# Fitting a minibinder to a PadR regulator

This site on a PadR family transcriptional regulator from Streptomyces posed a mixed chemical problem. An exposed strand offered backbone hydrogen bonds, while the helices interspersed greasy patches with acidic side chains. A 94-residue minibinder had to suit both surfaces.

Target sequence: MAAEGLRGRKEYALTGGGLAELRHWLTATEPQRTVRSDILLRVFFLGVLTPARGRAYLAGLAEMSEREHDELRRLTESIDWGDDSLSVHGRIALEYGLRFNAMRREWAEWAADQIE

Starting binder: NKKAKKIEQLLKLAAKLIKMFFGADDDDDDDDGDKGVVLYAKARFLIAAAASSESESESESEGYYRTEFSDDEMARLKKKEPKFVNKYIEEVPQ

Folding the sequences together gives this model.
């Protein structure tokens, strides 16, 4: 028996009607349309820095994106995928993350080349 | 056993993607700042429910879709979704 204080976590249950409410939420509410990108906002103003510092910032973004891509690739390899619905939809979501980070790395490298 | 491991793996994936696209669960009194915490809480219950559908439980009692939250996670969820938490979520006695 694990003591409650050792994990700092408590178990909670979803009770009657809660599953139906979550299923409703998935399809009946609109997903957030706003794209929040603190990184893009910062890139917009990189011109207040020297070109070398702007390029270094973008190189750092490319490295971060590659690291996030590698983490998702390792996670892909660690999951015991099957043909079940959770696996199919999980792979779809994971692929979005892989493609997003590959695009962001490529973009950051291209952007660094545009400075000067 | 094998199902429990797959659930854990898929929850790890969900947590990673949510952190990547909705940010950390650092507090911000703005609703947008806590969206990732709420999304992950809902994902935990949905993944548990989907995994159970293959191995049908005979129990129809309340509380059969269970997951763990830290005190901070539950407080953030209660702040953002008080009606949902009050109506549908109960702490499981330890």
């Amino acid at each position: 028996m694990a003591a409650e204080g050792l994990r700092g976590r408590k178990e909670y249950a979803l009770t009657g009607g809660g599953l139906a409410e979550l299923r409703h939420w998935l399809t009946a509410t609109e997903p957030q349309r706003t794209v929040r990108s603190d990184i893009l906002l910062r890139v917009f103003f990189l011109g207040v820095l020297t070109p070398a510092r702007g390029r270094a910032y973008l190189a750092g973004l490319a490295e971060m994106s590659e690291r996030e891509h590698d983490e998702l690739r390792r996670l892909t390899e660690s999951i015991d995928w099957g043909d079940d619905s959770l696996s199919v939809h999980g792979r779809i979501a994971l692929e979005y993350g892989l493609r997003f980070n590959a695009m962001r790395r490529e973009w950051a490298e291209w952007a660094a080349d545009q400075i000067e | 056993n094998k199902k429990a491991k797959k659930i854990e793996q898929l929850l790890k994936l969900a947590a990673k993607l949510i952190k990547m696209f909705f940010g950390a669960d650092d507090d911000d009194d703005d609703d947008d700042g806590d969206k990732g915490v709420v999304l992950y809480a809902k994902a935990r219950f949905l993944i548990a429910a989907a995994a159970s559908s293959e191995s049908e439980s005979e129990s129809e009692s309340e509380g059969y879709y269970r997951t763990e939250f830290s005190d901070d996670e539950m407080a953030r969820l209660k702040k953002k979704e008080p009606k949902f938490v009050n109506k549908y979520i109960e702490e499981v006695p330890q």

No binder here was made or tested; all structures and binding effects are predictions.

## Q to M at position 9, L to W at position 10

In the binder's first helix, Q9 hydrogen-bonded to the backbone of target S78 and D80, and L10 touched target L86. After these changes, the model predicted a loss in affinity relative to the starting design. No reliable pose emerged, leaving the cause unclear.

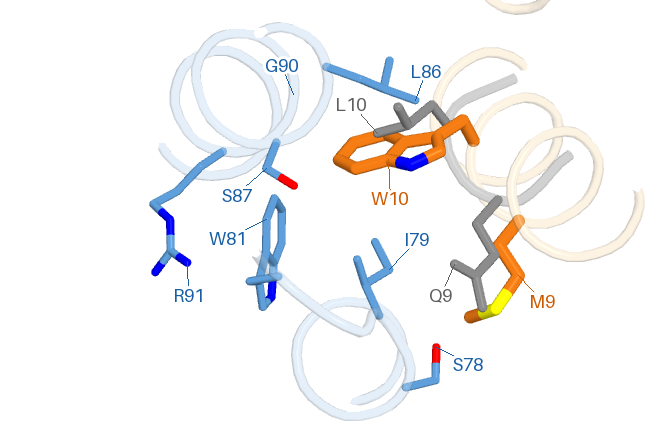
Q to M at position 9 and L to W at position 10 near target I79, W81 and L86, with old side chains gray, new ones orange and target residues blue. In every panel, a dashed line is a polar contact in that particular model; some don't hold up in repeat predictions, and the text doesn't count them.

## Q to F at position 9, L to I at position 10

The same pair changed again, with Q9 beside target I79 and L10 against target L86. The binding outlook was likely neutral, and neither change was kept. F9 lay against target L75, S78 and I79, while I10 still reached L86. Nonpolar contact may have offset the lost hydrogen bonds.

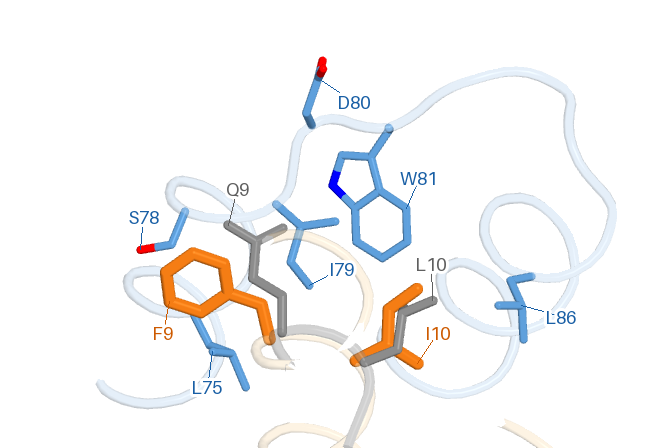
Q to F at position 9 and L to I at position 10 beside target L75, I79 and L86.

## F to I at position 21, K to M at position 35

Binder F21, in a loop, rested on target Y96, G97 and F100; K35, in the second helix, only grazed target Q32. This candidate was predicted to hold on more loosely than the working design. It had no dependable pose, though losing the ring from an aromatic patch was a plausible cause.

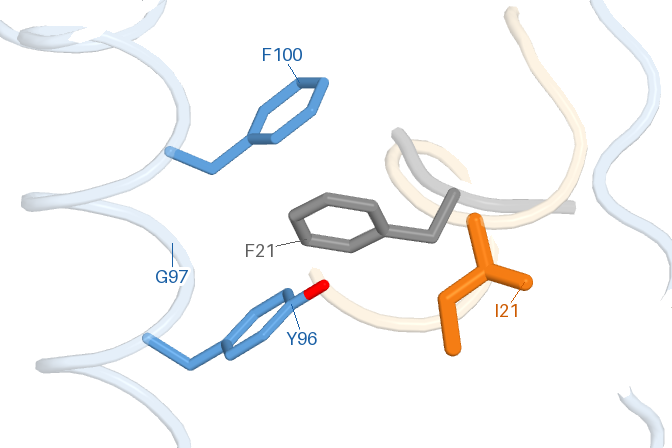
F to I at position 21 near target Y96, G97 and F100.

## K to E at position 35, R to F at position 44

Binder K35 brushed target Q32, and R44, on the same helix, sat near the like charge of target R9. The prediction was a far worse binder. Without a trustworthy pose, the contacts offered no explanation.

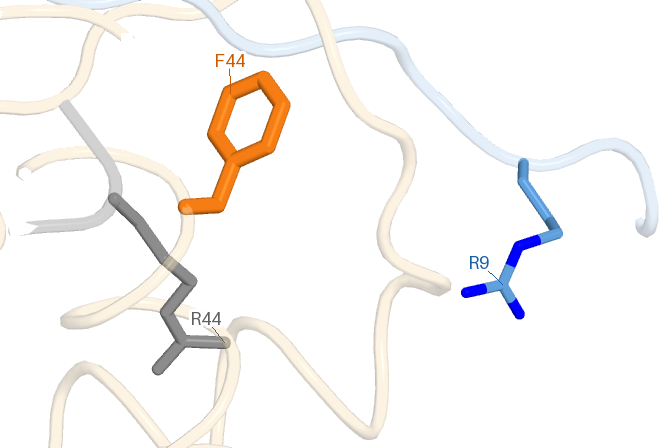
R to F at position 44 near target R9.

## L to F at position 10, V to L at position 92

Binder L10 touched target L86, while V92, near the chain's end, paired backbones with target E11. Modelled binding improved, and this became the working design. F10 reached target I79, W81, L86 and S87, whereas L92 repeated valine's contacts. The ring probably filled the hydrophobic patch more fully, although the changes were not separated.

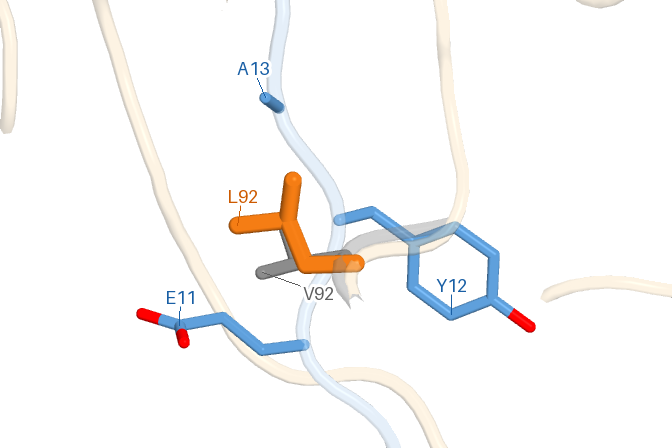
V to L at position 92 alongside target E11, Y12 and A13.

## F to G at position 10, F to W at position 69

Binder F10 occupied the patch around target W81; F69, on the first strand, paired with target K10 and touched Y12. Computed affinity fell below that of the working design. W69 preserved its predecessor's contacts, but G10 made no lasting ones, and neighboring Q9 lost hydrogen bonds. Emptying the patch and putting flexible glycine in a helix probably both hurt.

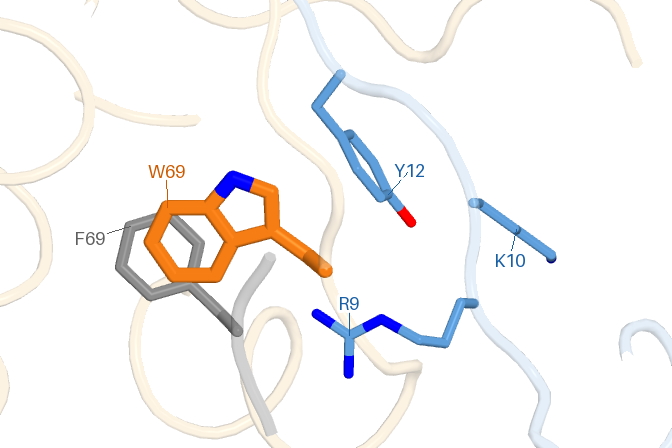
F to W at position 69 near target K10 and Y12.

## Q to K at position 9, K to Q at position 42

Binder Q9 hydrogen-bonded to target S78 and D80, and K42, in the second helix, leaned on target L22 and W25. The outlook for binding was likely negative. K9 kept the S78 bond but not those to D80, and Q42 lost steady contact. Either loss could have mattered.

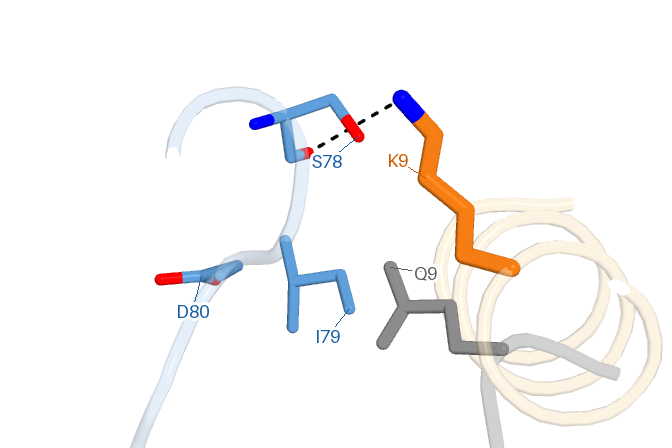
Q to K at position 9 beside target S78, I79 and D80.

## M to Q at position 20, E to T at position 68

Binder M20, ending the first helix, touched target E68 and L72. The binder's own E68, on its first strand, formed a salt bridge with target R9. The candidate was expected to grip more tightly, and both changes were carried forward. Q20 hydrogen-bonded to target N101, while T68 hydrogen-bonded to R9 and nestled against K10 and E11. The amide may have suited its partly polar surroundings, and threonine generally favors strands.

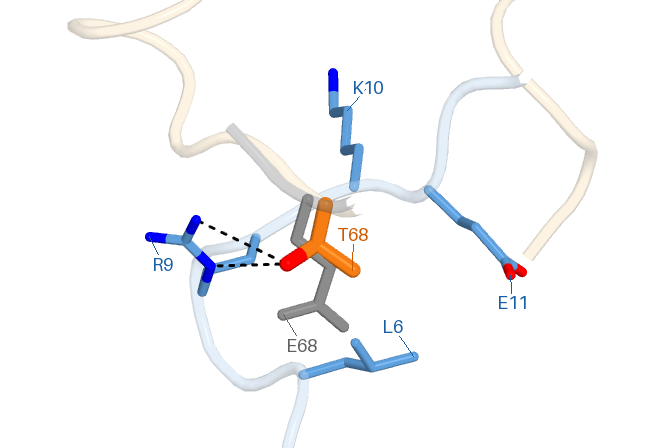
E to T at position 68 against target R9, K10 and E11.

## K to Y at position 42, L to V at position 92

Binder K42 lay on target L22 and W25, and L92 ran along target E11 to A13. The model indicated a better binder, which became the working design. Y42 contacted target L14, G18 and L22 and hydrogen-bonded to the G18 backbone. Restored V92 kept the same contacts as leucine, so tyrosine's combination of ring and hydroxyl seemed the likelier reason.

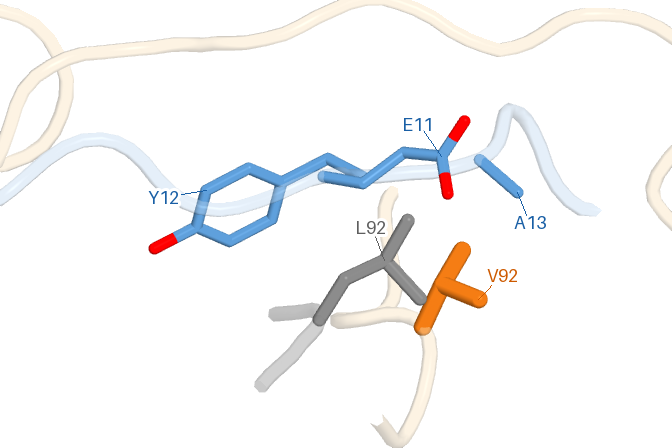
L to V at position 92 beside target E11, Y12 and A13, with the old binder laid onto the new pose.

## K to A at position 16, F to V at position 22, D to N at position 32

In the first helix, binder K16 formed salt bridges with target E68 and E71; F22 and D32 had no consistent target contact. Binding probably improved, and all three changes stayed. A16 made little contact, and V22 and N32 none that lasted. However, binder K19 now paired with target E71, and Q20 bonded to the backbone of target E68. Removing the long lysine may have made room for these neighbors.

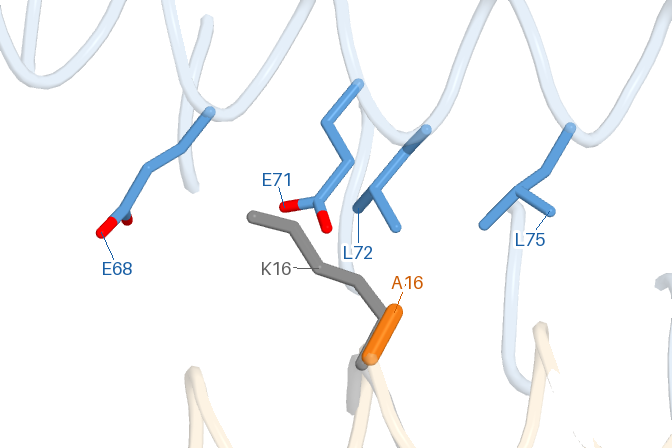
K to A at position 16 near target E68, E71, L72 and L75.

## R to K at position 44, L to V at position 46

In the second helix, binder R44 faced target R9, and L46 touched target L22. Predicted affinity stayed level with the working design, which was retained. K44 preserved the like-charge pairing, and V46 scarcely reached L22, suggesting that this contact contributed little.

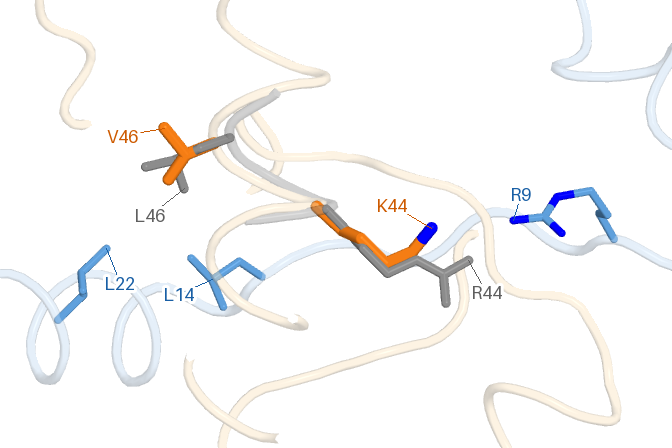
R to K at position 44 and L to V at position 46 near target R9, L14 and L22.

## Q to M at position 20, Y to F at position 42, K to Q at position 87

By now, binder Q20 hydrogen-bonded to target E68, E71 and N101. Y42 bonded to target G18, and the backbone of K87, in the fourth helix, to target T15. The computed outlook was strongly negative. Q87 kept its backbone bond, but M20 merely touched target G97, and F42 lacked the hydroxyl for G18. Losing polar anchors at two sites probably explained the drop, in unknown shares.

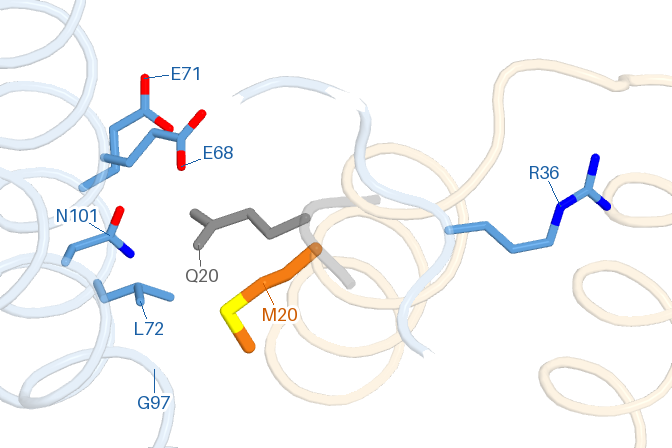
Q to M at position 20 among target E68, E71, G97 and N101.

## L to V at position 46, S to E at position 61

Binder L46 rested on target L22, while S61, in a loop, had no stable contact. The candidate was modelled to hold about as tightly as the working design and was set aside. V46 only skimmed L22, and E61 found no steady partner, so both changes seemed peripheral.

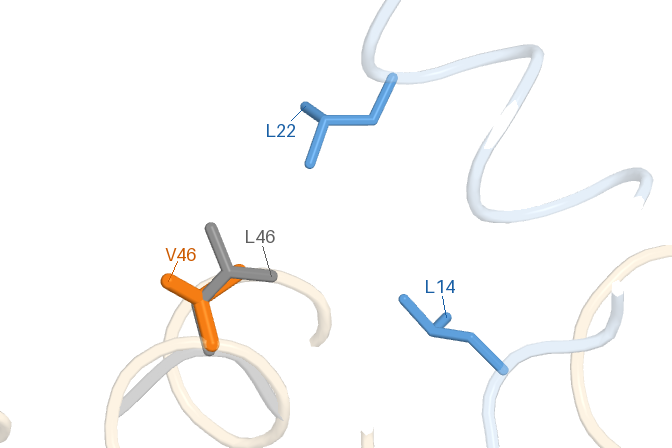
L to V at position 46 near target L14 and L22.

## Q to R at position 9, K to R at position 19, I to V at position 89

Binder Q9 bonded to target S78 and D80, K19 paired with target E71, and I89, on the second strand, touched target Y12. No change in binding was predicted, and the working design stood. R9 in the binder lost the D80 bonds, R19 bridged both target E68 and E71, and V89 still met Y12. Gains and losses may have cancelled.

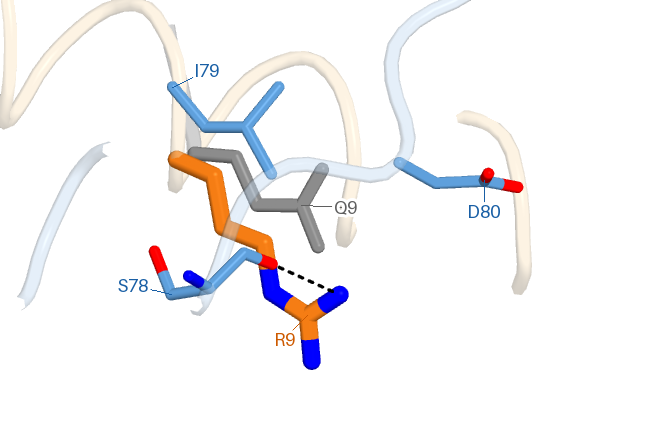
Q to R at position 9 beside target S78, I79 and D80.

## G to A at position 36, L to V at position 46

In the binder's second helix, G36 made no regular target contact, and L46 touched target L22. Binding probably persisted unchanged, so neither change was adopted. A36 gained no contact, and V46 again only grazed L22, consistent with a tolerant position.

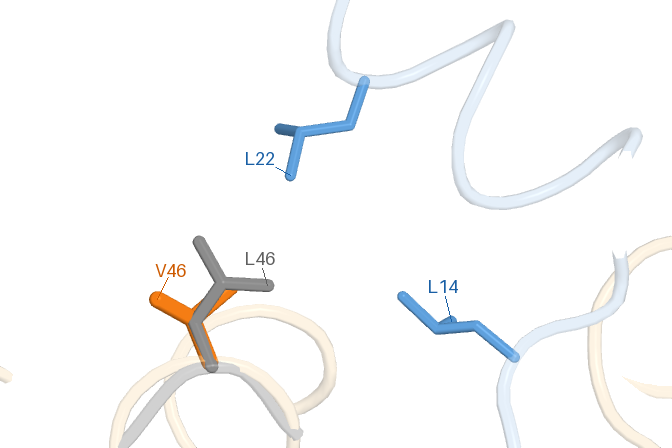
L to V at position 46 beside target L14 and L22.

## F to Y at position 69, E to I at position 90

Binder F69 and E90 paired backbones with target K10 and A13, respectively. Expected affinity matched the working design, which stayed in place. Both bonds survived; Y69 still touched target Y12, and I90 lay against A13 and T15. Backbone pairing probably mattered more here than these side-chain differences.

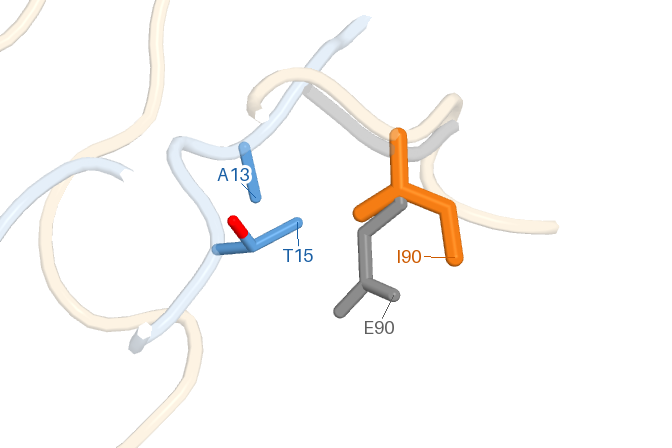
E to I at position 90 near target A13 and T15.

## Q to K at position 20, E to D at position 60

Binder Q20 hydrogen-bonded to target E68, E71 and N101, and E60, in a loop, paired with target R23. The binding outlook was likely negative. D60 kept its salt bridge. K20 formed one with target E68 but lost glutamine's hydrogen bonds, and binder K19 let go of E71. A charge apparently could not replace an amide that both donates and accepts hydrogen bonds.

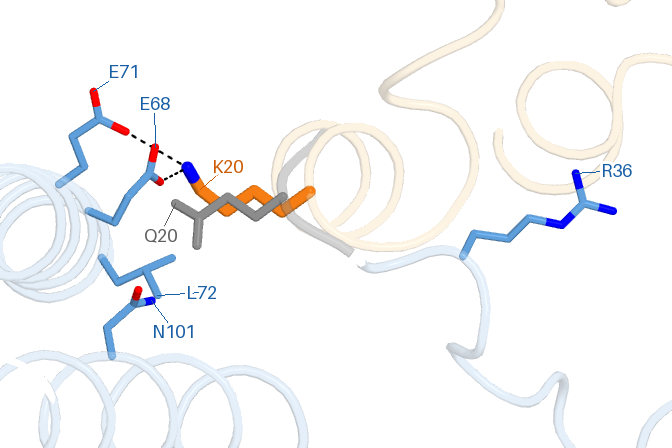
Q to K at position 20 near target E68, E71 and N101.

## What this target wants from a binder

The best design was the candidate that introduced A16, V22 and N32 while inheriting F10, Q20, Y42 and T68. It was predicted to bind far better than the start.

Final binder: NKKAKKIEQFLKLAAALIKQFVGADDDDDDDNGDKGVVLYAYARFLIAAAASSESESESESEGYYRTTFSDDEMARLKKKEPKFVNKYIEEVPQ

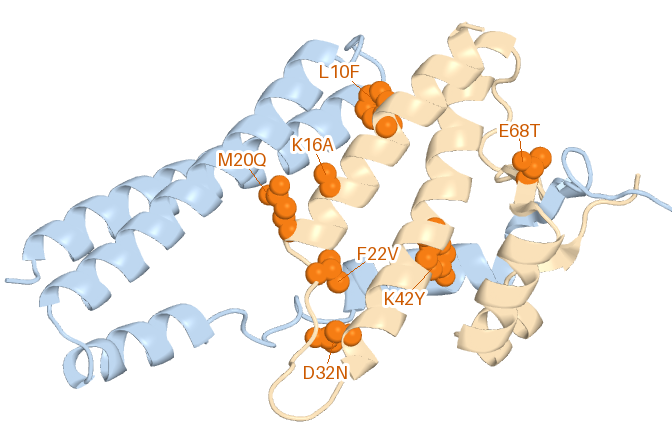
The final complex, with the target pale blue, the binder pale orange and side chains that differ from the start as orange spheres.

Against the target's helices, the predictions favored phenylalanine at binder position 10 for the W81 patch, glutamine at 20 for hydrogen bonding, and tyrosine at 42 to pack and reach the G18 backbone. A small residue at 16 worked alongside a positive charge at 19, and binder L13, L17 and F21 supplied hydrophobic contact. Along the target's strand, the predictions favored backbone pairing through binder positions 65, 67, 69, 90 and 92, with threonine at 68. Positions 46, 89 and 92 tolerated modest aliphatic swaps.

Because the changes came in groups, these preferences remain inferences. The predictions argued against glycine or tryptophan at binder position 10, giving up the amide at 20, and removing the ring at 21 or the hydroxyl at 42. They also disfavored pairing glutamate at 35 with phenylalanine at 44.